Side-chain preferences of an antibody Fv modelled against a DUF3558 protein

The target is a DUF3558 domain-containing protein from Antrihabitans stalagmiti. Its site combines a helical surface with acidic strands and a short loop. All structures here are computed, and every statement about binding rests on prediction rather than measurement.

Target sequence: MGGASVQESAAAATQFGAFYGECGSIDTAAVVQITGYSGLELVANNGIKCRWETPTGSPYVMFTWFRGSPFEREREVAIRSGKIVEDIEIDGHRAFTSAADGICQVGIADGADFIHWLVRTDTTGVAAASCDTAIGLGERTIGA

Starting Fv: VH: QVQLQQSGPDVVRPGVSVKISCKGSGYTFTSRAMHWVKQSHAKSLEWIGVIYPSSGETKYNQKFKGKAAITVDKSSSTAYLELARLTSEDSAIYYCASMSPAYDSHYWGQGTSVTVSS VL: DIVLTQSPATLSVTPGDSVSLSCRASQTIYNQLHWYQQKSHESPRLLIKYASRLESGIPSRFSGSGSGTDFTLSINSVETEDFGMYFCQQSYTTTLTFGAGTKLELK

A model of the two together, with the target as the first chain:
């Protein structure tokens, strides 16, 4: 009875993305350079989830690496949660922005993995779009 | 100037295959997904699928699995749509397109007419 | 697959009329609905994205509204250059789908 159905399932599910290293191999200097937020310090790091913030706690930046999380599911969840979700591409990878309440999130597909950046912007109202900053972090991660 | 230039019209007999090309210029070819869309003479538009050129990953409309194959040649900045086992129902105009609504610019090729005649 | 039903199939108008074109989805697609215009012998052109966002370079007489399952494209004071086909397209699911189109034509 050949294994056609098994082969389809197994082949589709097993391609993990690249290895990105601790905090996506992005250090604090790079985060400051990309965001322009002086005074950011790394305050939490378990390798796959990292948080930078100023002494006052805002603005802040988070990186999360989800191995084996399908892009389509994460995109659907963001849409259903009522956020403003737009499709983009980062260095030829499927991606989306998800924006609400002064926070922009970027989700990026890489094989079976999902790379996530979150930026909480200040409230100046004149600043560059918060999604541009999160997109820039995503570009550095994927293009590195 | 971003341009998607498609190959010229084809008139073919039933049962054979055809391969349509779409050459992208004026941008970094691997930075954008390439979609394929069929438009029959009934005017309906059907999404065939997409390729992400940097990885080669594809997604297909289930209706076109086994009918269509989407590929790229990165060195020539060209995407291809191959249609197999043609029937009269495959007679249509086929478009390549950048269809991401998040971009400020959306580009469609000029279309390639495929006519399957007995 | 998500079915998009457009109505009316044909809309005959005189320049200066204001019109509304309908697109209804078979299930909620939230705001993931886009509108295209296609003139005779041309490729489709994006008009409206995410239900209500006017694409750059599109005249302000075009507008979009709706969410969930019911969506409307409105043209305030139709001009002769507006005649042609109008399609809605959803991007909520991986398989993208289009409506069958509404033809806007001179009365």
């Amino acid at each position: 009875m050949g294994g056609a159905s098994v082969q389809e399932s197994a082949a589709a599910a097993t391609q993990f993305g690249a290895f990105y290293g601790e905090c996506g191999s992005i250090d604090t200097a790079a985060v400051v350079q990309i965001t322009g937020y002086s005074g950011l310090e790394l305050v939490a790091n378990n390798g796959i989830k990292c948080r930078w913030e100023t002494p006052t706690g805002s603005p802040y930046v988070m990186f999360t690496w989800f191995r084996g999380s399908p892009f389509e599911r994460e995109r659907e969840v963001a849409i259903r949660s009522g956020k403003i979700v737009e499709d983009i591409e980062i260095d030829g990878h499927r991606a989306f922005t998800s924006a609400a309440d002064g926070i922009c999130q970027v989700g990026i597909a890489d094989g079976a993995d999902f790379i996530h950046w979150l930026v909480r912007t200040d409230t100046t109202g004149v600043a560059a779009a918060s999604c541009d900053t999160a997109i820039g972090l995503g570009e550095r991660t994927i293009g590195a | 100037q971003v341009q998607l230039q498609q190959s010229g019209p084809d008139v073919v007999r039933p049962g054979v295959s055809v391969k349509i090309s779409c050459k992208g210029s004026g941008y970094t070819f691997t930075s954008r997904a390439m979609h394929w869309v069929k438009q029959s003479h009934a005017k309906s538009l059907e999404w065939i699928g997409v390729i992400y050129p940097s990885s080669g990953e594809t997604k297909y409309n289930q209706k076109f699995k086994g009918k269509a194959a989407i590929t790229v040649d990165k060195s020539s900045s060209t995407a291809y749509l191959e249609l197999a086992r043609l029937t009269s129902e495959d007679s249509a105009i086929y478009y390549c397109a950048s269809m991401s609504p998040a971009y400020d610019s959306h580009y469609w090729g000029q279309g390639t007419s495929v006519t399957v005649s007995s | 697959d998500i079915v998009l039903t457009q109505s009316p199939a044909t809309l005959s108008v005189t320049p200066g009329d204001s019109v509304s074109l309908s697109c209804r989805a078979s299930q909620t697609i939230y705001n993931q609905l886009h509108w295209y215009q296609q003139k005779s012998h041309e490729s489709p052109r994006l008009l409206i994205k995410y239900a209500s966002r006017l694409e750059s370079g599109i005249p302000s007489r075009f507008s979009g509204s709706g969410s969930g399952t019911d969506f409307t494209l409105s043209i305030n004071s139709v001009e002769t250059e507006d005649f042609g086909m109008y399609f809605c397209q959803q991007s909520y699911t991986t398989t993208l789908t289009f409506g069958a189109g509404t033809k806007l034509e001179l009365k």

Numbering is sequential along each chain. Binder residues are marked HC (heavy chain) or LC (light chain), and unmarked residues belong to the target. The starting Fv is the first baseline.

HC S100K replaces a CDR-H3 serine that grazes Asp87 and Ile88. With it installed, the binder is predicted to be inferior, and the baseline stands. The lysine forms a salt bridge with Asp87 but approaches Arg75, and the HC Lys59 bridge to Glu72 disappears. Repulsion from Arg75 may outweigh the new pairing.

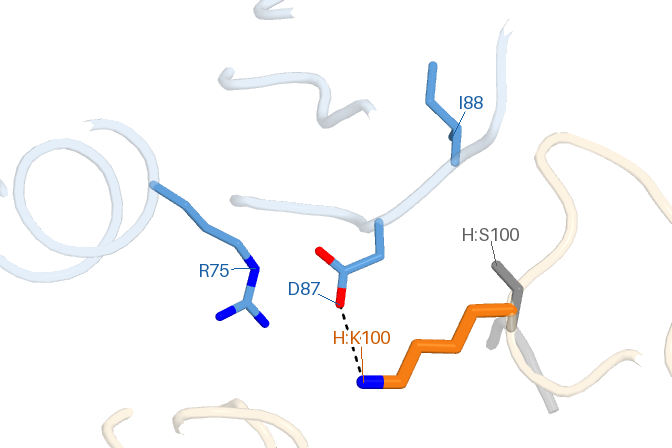
HC S100K near Arg75, Asp87 and Ile88, with the old side chain gray, the new one orange and target residues blue. Here and below, any dashes link polar atoms that lie close in one sampled model; the text follows the consensus of the predictions, so the two can differ.

HC S31T/A102E with LC Y50N alters a serine skimming Glu89 and Gly92, an alanine against Ile88, and a tyrosine that rests on Glu86 and hydrogen-bonds to the Asp87 backbone. The modelled effect is probable severe impairment, and the design is dropped. No reliable pose emerges. Placing glutamate beside an acidic strand and removing the tyrosine ring are both plausible causes.

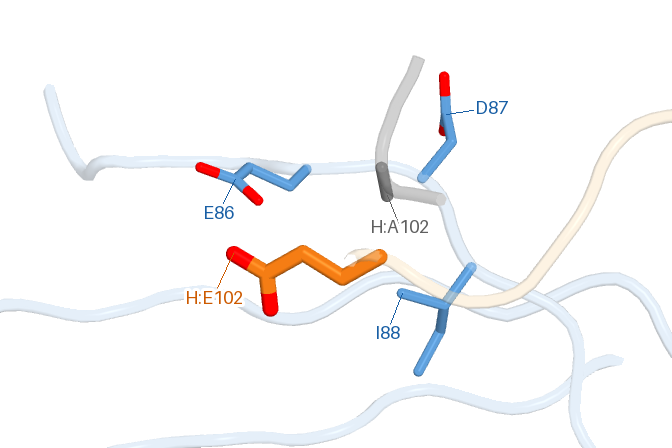
HC A102E overlaid on the earlier pose, beside Glu86, Asp87 and Ile88.

HC Y52F/S100T/Y103S changes a tyrosine lying on Arg94, the serine near Asp87 and Ile88, and a tyrosine bonded to the Glu89 backbone. By the model's reckoning this is a stronger binder, and it becomes the baseline. HC Phe52 retains Arg94, while HC Ser103 makes no lasting contact. HC Thr100 nestles against Asp87, Ile88 and Glu89, hydrogen-bonding to the last, and HC Ala33 now packs on Glu89. Threonine's methyl and hydroxyl seem suited to this strand, although its contribution is not isolated.

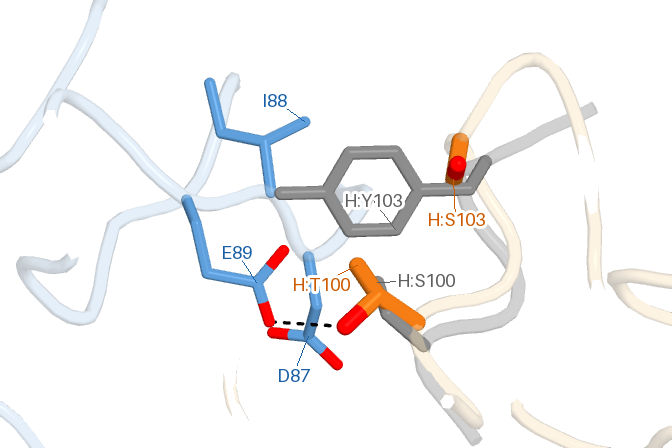
HC S100T/Y103S with Asp87, Ile88 and Glu89.

LC L96Y replaces a CDR-L3 leucine with no persistent target contact. Carrying it, the binder is expected to be superior, and the mutation is kept. The tyrosine only brushes Asp87, but hydrogen bonds appear from HC Ser103 to Glu89 and from LC Thr94 to Glu72. The benefit may be indirect, with the ring steadying neighbouring loops.

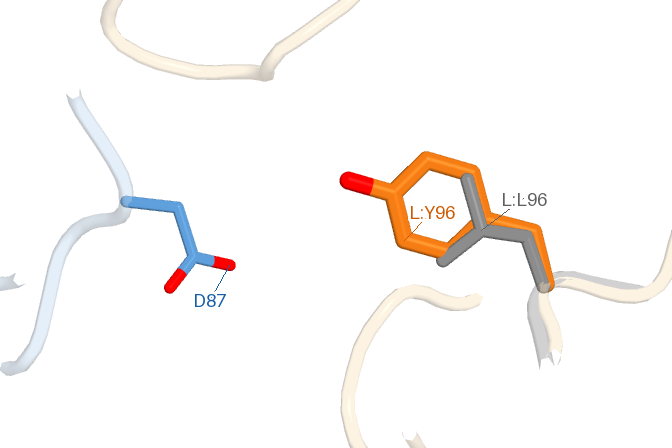
LC L96Y near Asp87, with the old binder overlaid on the new pose.

HC T58R/S103P with LC Y50M involves a threonine off the interface, the serine bonded to Glu89, and the tyrosine on Glu86 and Asp87. The forecast is probable heavy impairment, so the baseline holds. The pose shifts, neither HC Arg58 nor HC Pro103 engages the target, and LC Met50 merely grazes Val85. Losing hydroxyl groups on the acidic strand may explain the decline.

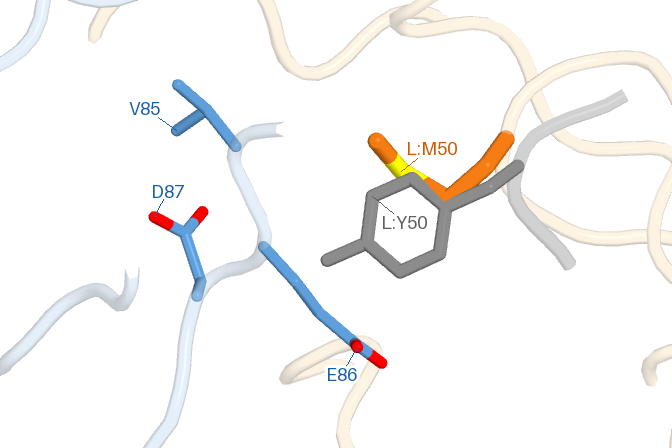
LC Y50M with Val85, Glu86 and Asp87.

LC Q32K replaces a glutamine that leans on Ile79 and hydrogen-bonds to the Val85 backbone. The model rates the variant a far weaker binder, and it is discarded. It has no dependable pose. Glutamine's neutral amide both donates and accepts hydrogen bonds, whereas lysine only donates and probably brings positive charge too near Arg75.

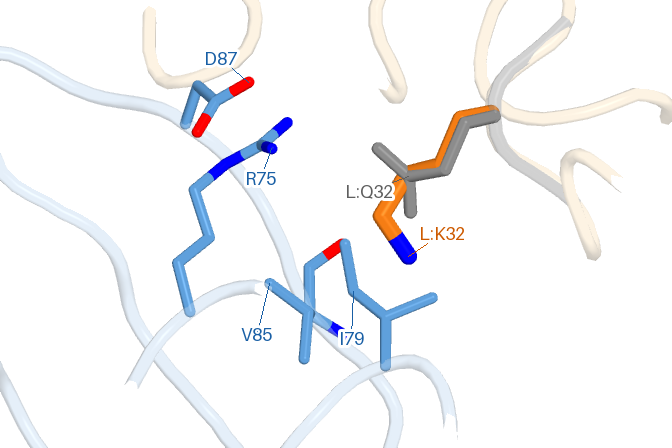
LC Q32K overlaid on the earlier pose, among Arg75, Ile79, Val85 and Asp87.

HC A33Y/F52Y with LC Y50L changes an alanine that touches Glu89 and bonds to it through the backbone, the phenylalanine on His93 and Arg94, and the tyrosine on Glu86 and Asp87. With these installed, the binder is predicted to be markedly inferior, leaving the baseline unchanged. The model cannot place it with confidence. Crowding at HC 33 and loss of the LC 50 ring are likelier causes than HC Tyr52, which the starting Fv accommodates.

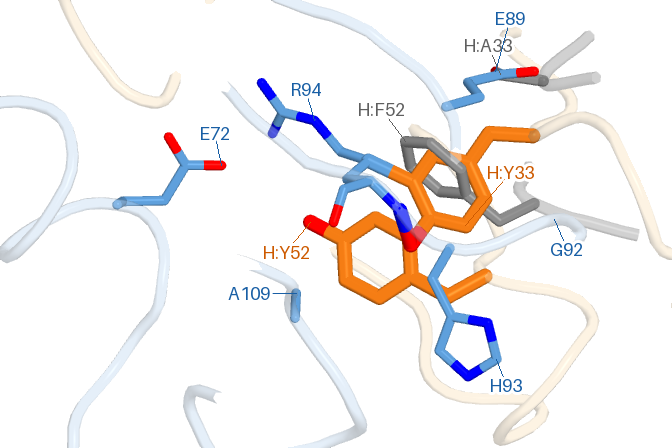
HC A33Y/F52Y with Glu72, Glu89, Gly92, His93, Arg94 and Ala109.

HC I51M/S54G with LC Y30F alters a non-contacting isoleucine, a serine against Gly92, and a tyrosine on Ile79 and Arg80. The computed result is probable improvement, and all three enter the baseline. HC Gly54 and HC Ser55 form backbone hydrogen bonds with Gly92, which HC Phe52 now also touches, although the LC Thr94 bond to Glu72 lapses. LC Phe30 preserves the tyrosine's packing, and HC Met51 remains off the interface. Glycine may let CDR-H2 approach the loop more closely, but no design tests it alone.

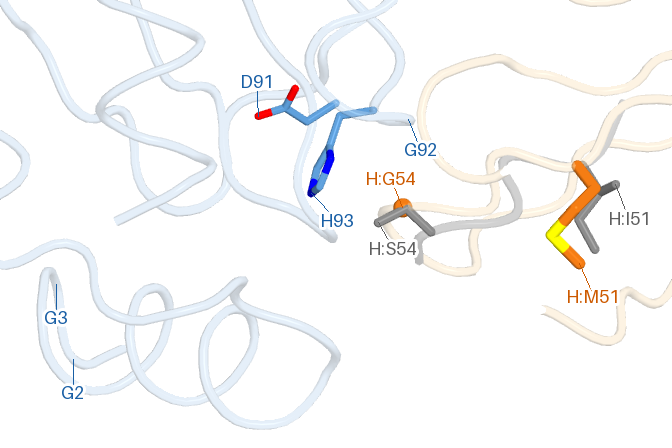
HC S54G/I51M with Asp91, Gly92 and His93.

HC A33H enlarges the alanine held against Glu89. By the model's estimate the variant binds much more weakly, and it is set aside. The histidine keeps the backbone bond and reaches Gly92, His93 and Arg94, while HC Arg32 pairs with Glu89. However, HC Phe52 loses Gly92 and His93, and HC Ser55 loses its Gly92 bond. The added bulk apparently displaces CDR-H2, at a cost the new contacts do not repay.

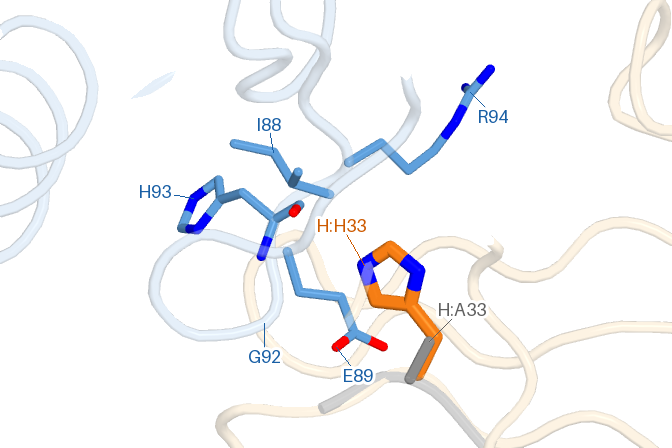
HC A33H with Ile88, Glu89, Gly92, His93 and Arg94.

HC F52D/E57S with LC Y92K replaces the ring spanning Glu89 and Gly92 to Arg94, a glutamate skimming Ala109, and a tyrosine that bonds to Arg75, Glu76 and Arg80 while resting on Ile79. The resulting binder is predicted to be greatly inferior and is not retained. It docks differently, with HC Asp52 at Val32 and Ser38, and LC Lys92 paired with Asp91. Exchanging both rings for charges probably removes the packing that sets the original orientation.

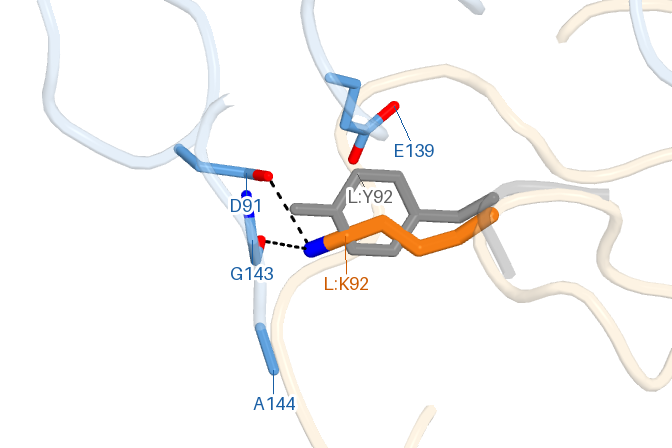
LC Y92K with Asp91, Glu139, Gly143 and Ala144, the old binder overlaid on the new pose.

HC S31Y/M51I/F52Y changes a serine whose backbone bonds to Gly92, the non-contacting methionine, and the phenylalanine over Glu89 and Gly92 to Arg94. The prediction is a probable wash, so the baseline stays. HC Tyr31 keeps the backbone bond and adds packing on Asp91, HC Tyr52 reproduces the phenylalanine's contacts, and LC Thr94 regains Glu72. These substitutions seem tolerated because the existing contacts survive.

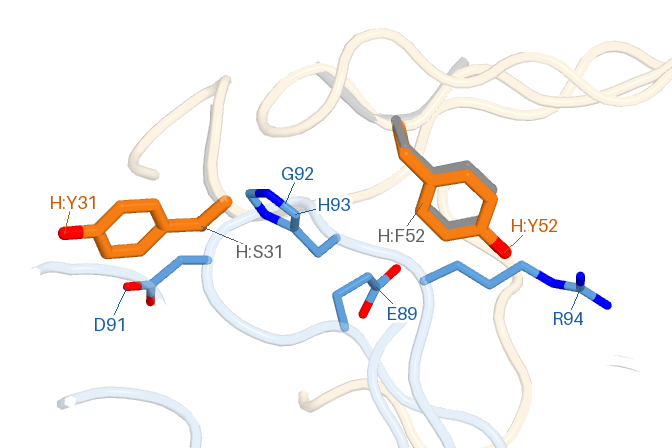
HC F52Y/S31Y with Glu89, Asp91, Gly92, His93 and Arg94.

HC S31E/S55N/P101E replaces both serines bonded to Gly92 and a proline grazing Asp87. The model judges the variant a much weaker binder, and it is abandoned. No credible pose is found. The glutamates would lie near Asp91 and Asp87, suggesting repulsion, although the other side-chain change may also contribute.

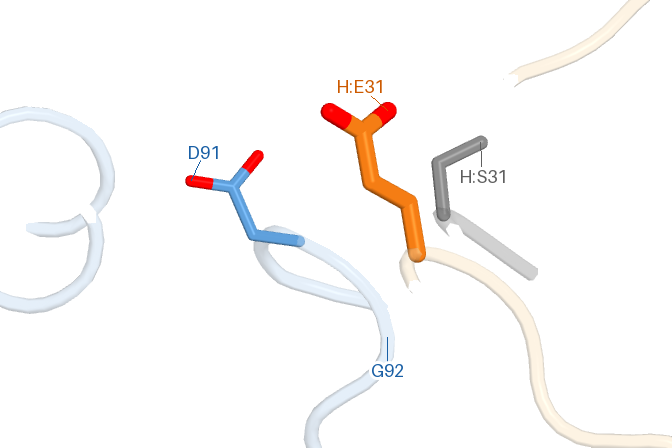
HC S31E overlaid on the earlier pose, beside Asp91 and Gly92.

HC S55Y replaces the serine that touches His93 and bonds to Gly92 through its backbone. With it installed, the binder is expected to be inferior, and the baseline persists. The ring reaches His93, Ala109, Asp110 and Gly111, but the Gly92 bond vanishes, as does packing of HC Phe52 on Gly92 and LC Tyr92 on Glu76. A close backbone fit seems worth more here than extra surface.

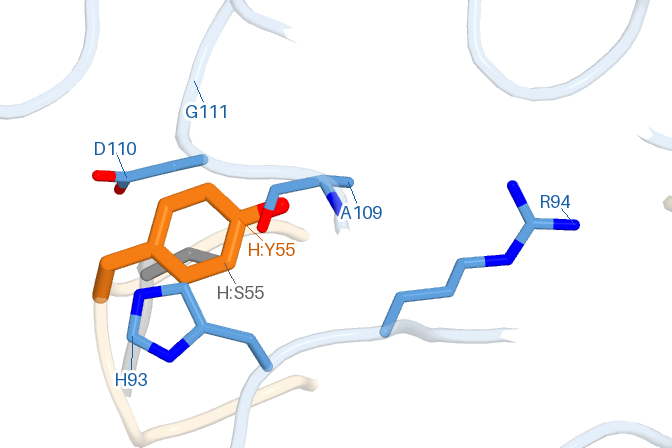
HC S55Y with His93, Arg94, Ala109, Asp110 and Gly111, the old binder overlaid on the new pose.

HC P53T/G54N/P101S alters prolines that skim Gly92 and Asp87, respectively, and the glycine bonded to Gly92. The modelled outcome is probable major impairment, and the design is dropped. HC Asn54 bonds to the Asp91 backbone and HC Glu57 pairs with Arg94, but HC 31 and HC 54 lose their Gly92 bonds, and HC Phe52 leaves Gly92 and His93. Replacing glycine and proline plausibly reshapes the loops.

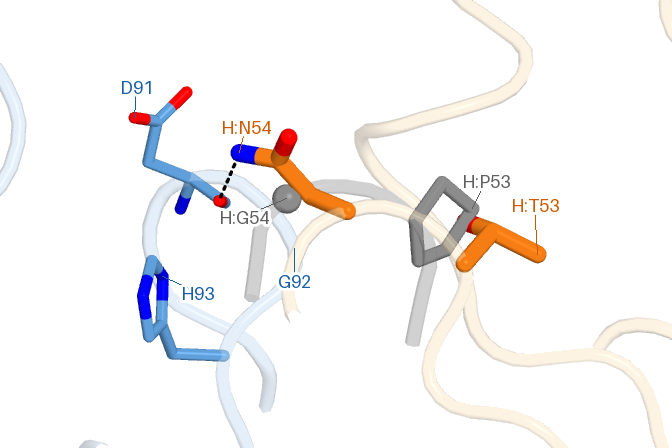
HC G54N/P53T with Asp91, Gly92 and His93.

The best design therefore carries HC I51M/Y52F/S54G/S100T/Y103S and LC Y30F/L96Y. It has a confidently modelled interface and is predicted to bind far better than the starting Fv.

Final Fv: VH: QVQLQQSGPDVVRPGVSVKISCKGSGYTFTSRAMHWVKQSHAKSLEWIGVMFPGSGETKYNQKFKGKAAITVDKSSSTAYLELARLTSEDSAIYYCASMTPASDSHYWGQGTSVTVSS VL: DIVLTQSPATLSVTPGDSVSLSCRASQTIFNQLHWYQQKSHESPRLLIKYASRLESGIPSRFSGSGSGTDFTLSINSVETEDFGMYFCQQSYTTTYTFGAGTKLELK

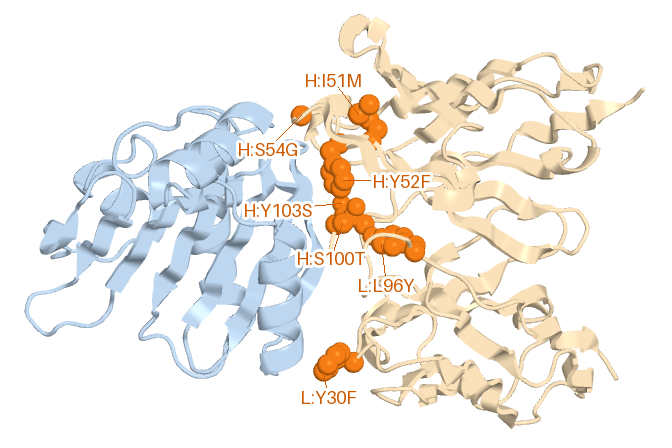
The final complex, with the target pale blue, the binder pale orange and side chains that differ from the start as orange spheres.

Around Gly92, the predictions favor a close backbone fit, with alanine at HC 33, glycine at HC 54, serine at HC 55 and phenylalanine or tyrosine at HC 52. Along Glu86 to Glu89, they favor neutral hydrogen-bonding side chains, namely HC Thr100, HC Ser103 and LC Tyr50, with LC Tyr96 apparently helping indirectly. At the helix, the preferred model uses the rings of LC Phe30 and LC Tyr92 and the amide of LC Gln32, while HC Lys59 and LC Arg53 pair with Glu72 and Glu86. The predictions disfavor bulk at HC 33 and HC 55, and lysine at HC 100 or LC 32, near Arg75. More tentatively, since these changes occur only in combination, they argue against adding glutamate beside the acidic strand and loop or removing the rings at HC 52, LC 50 and LC 92.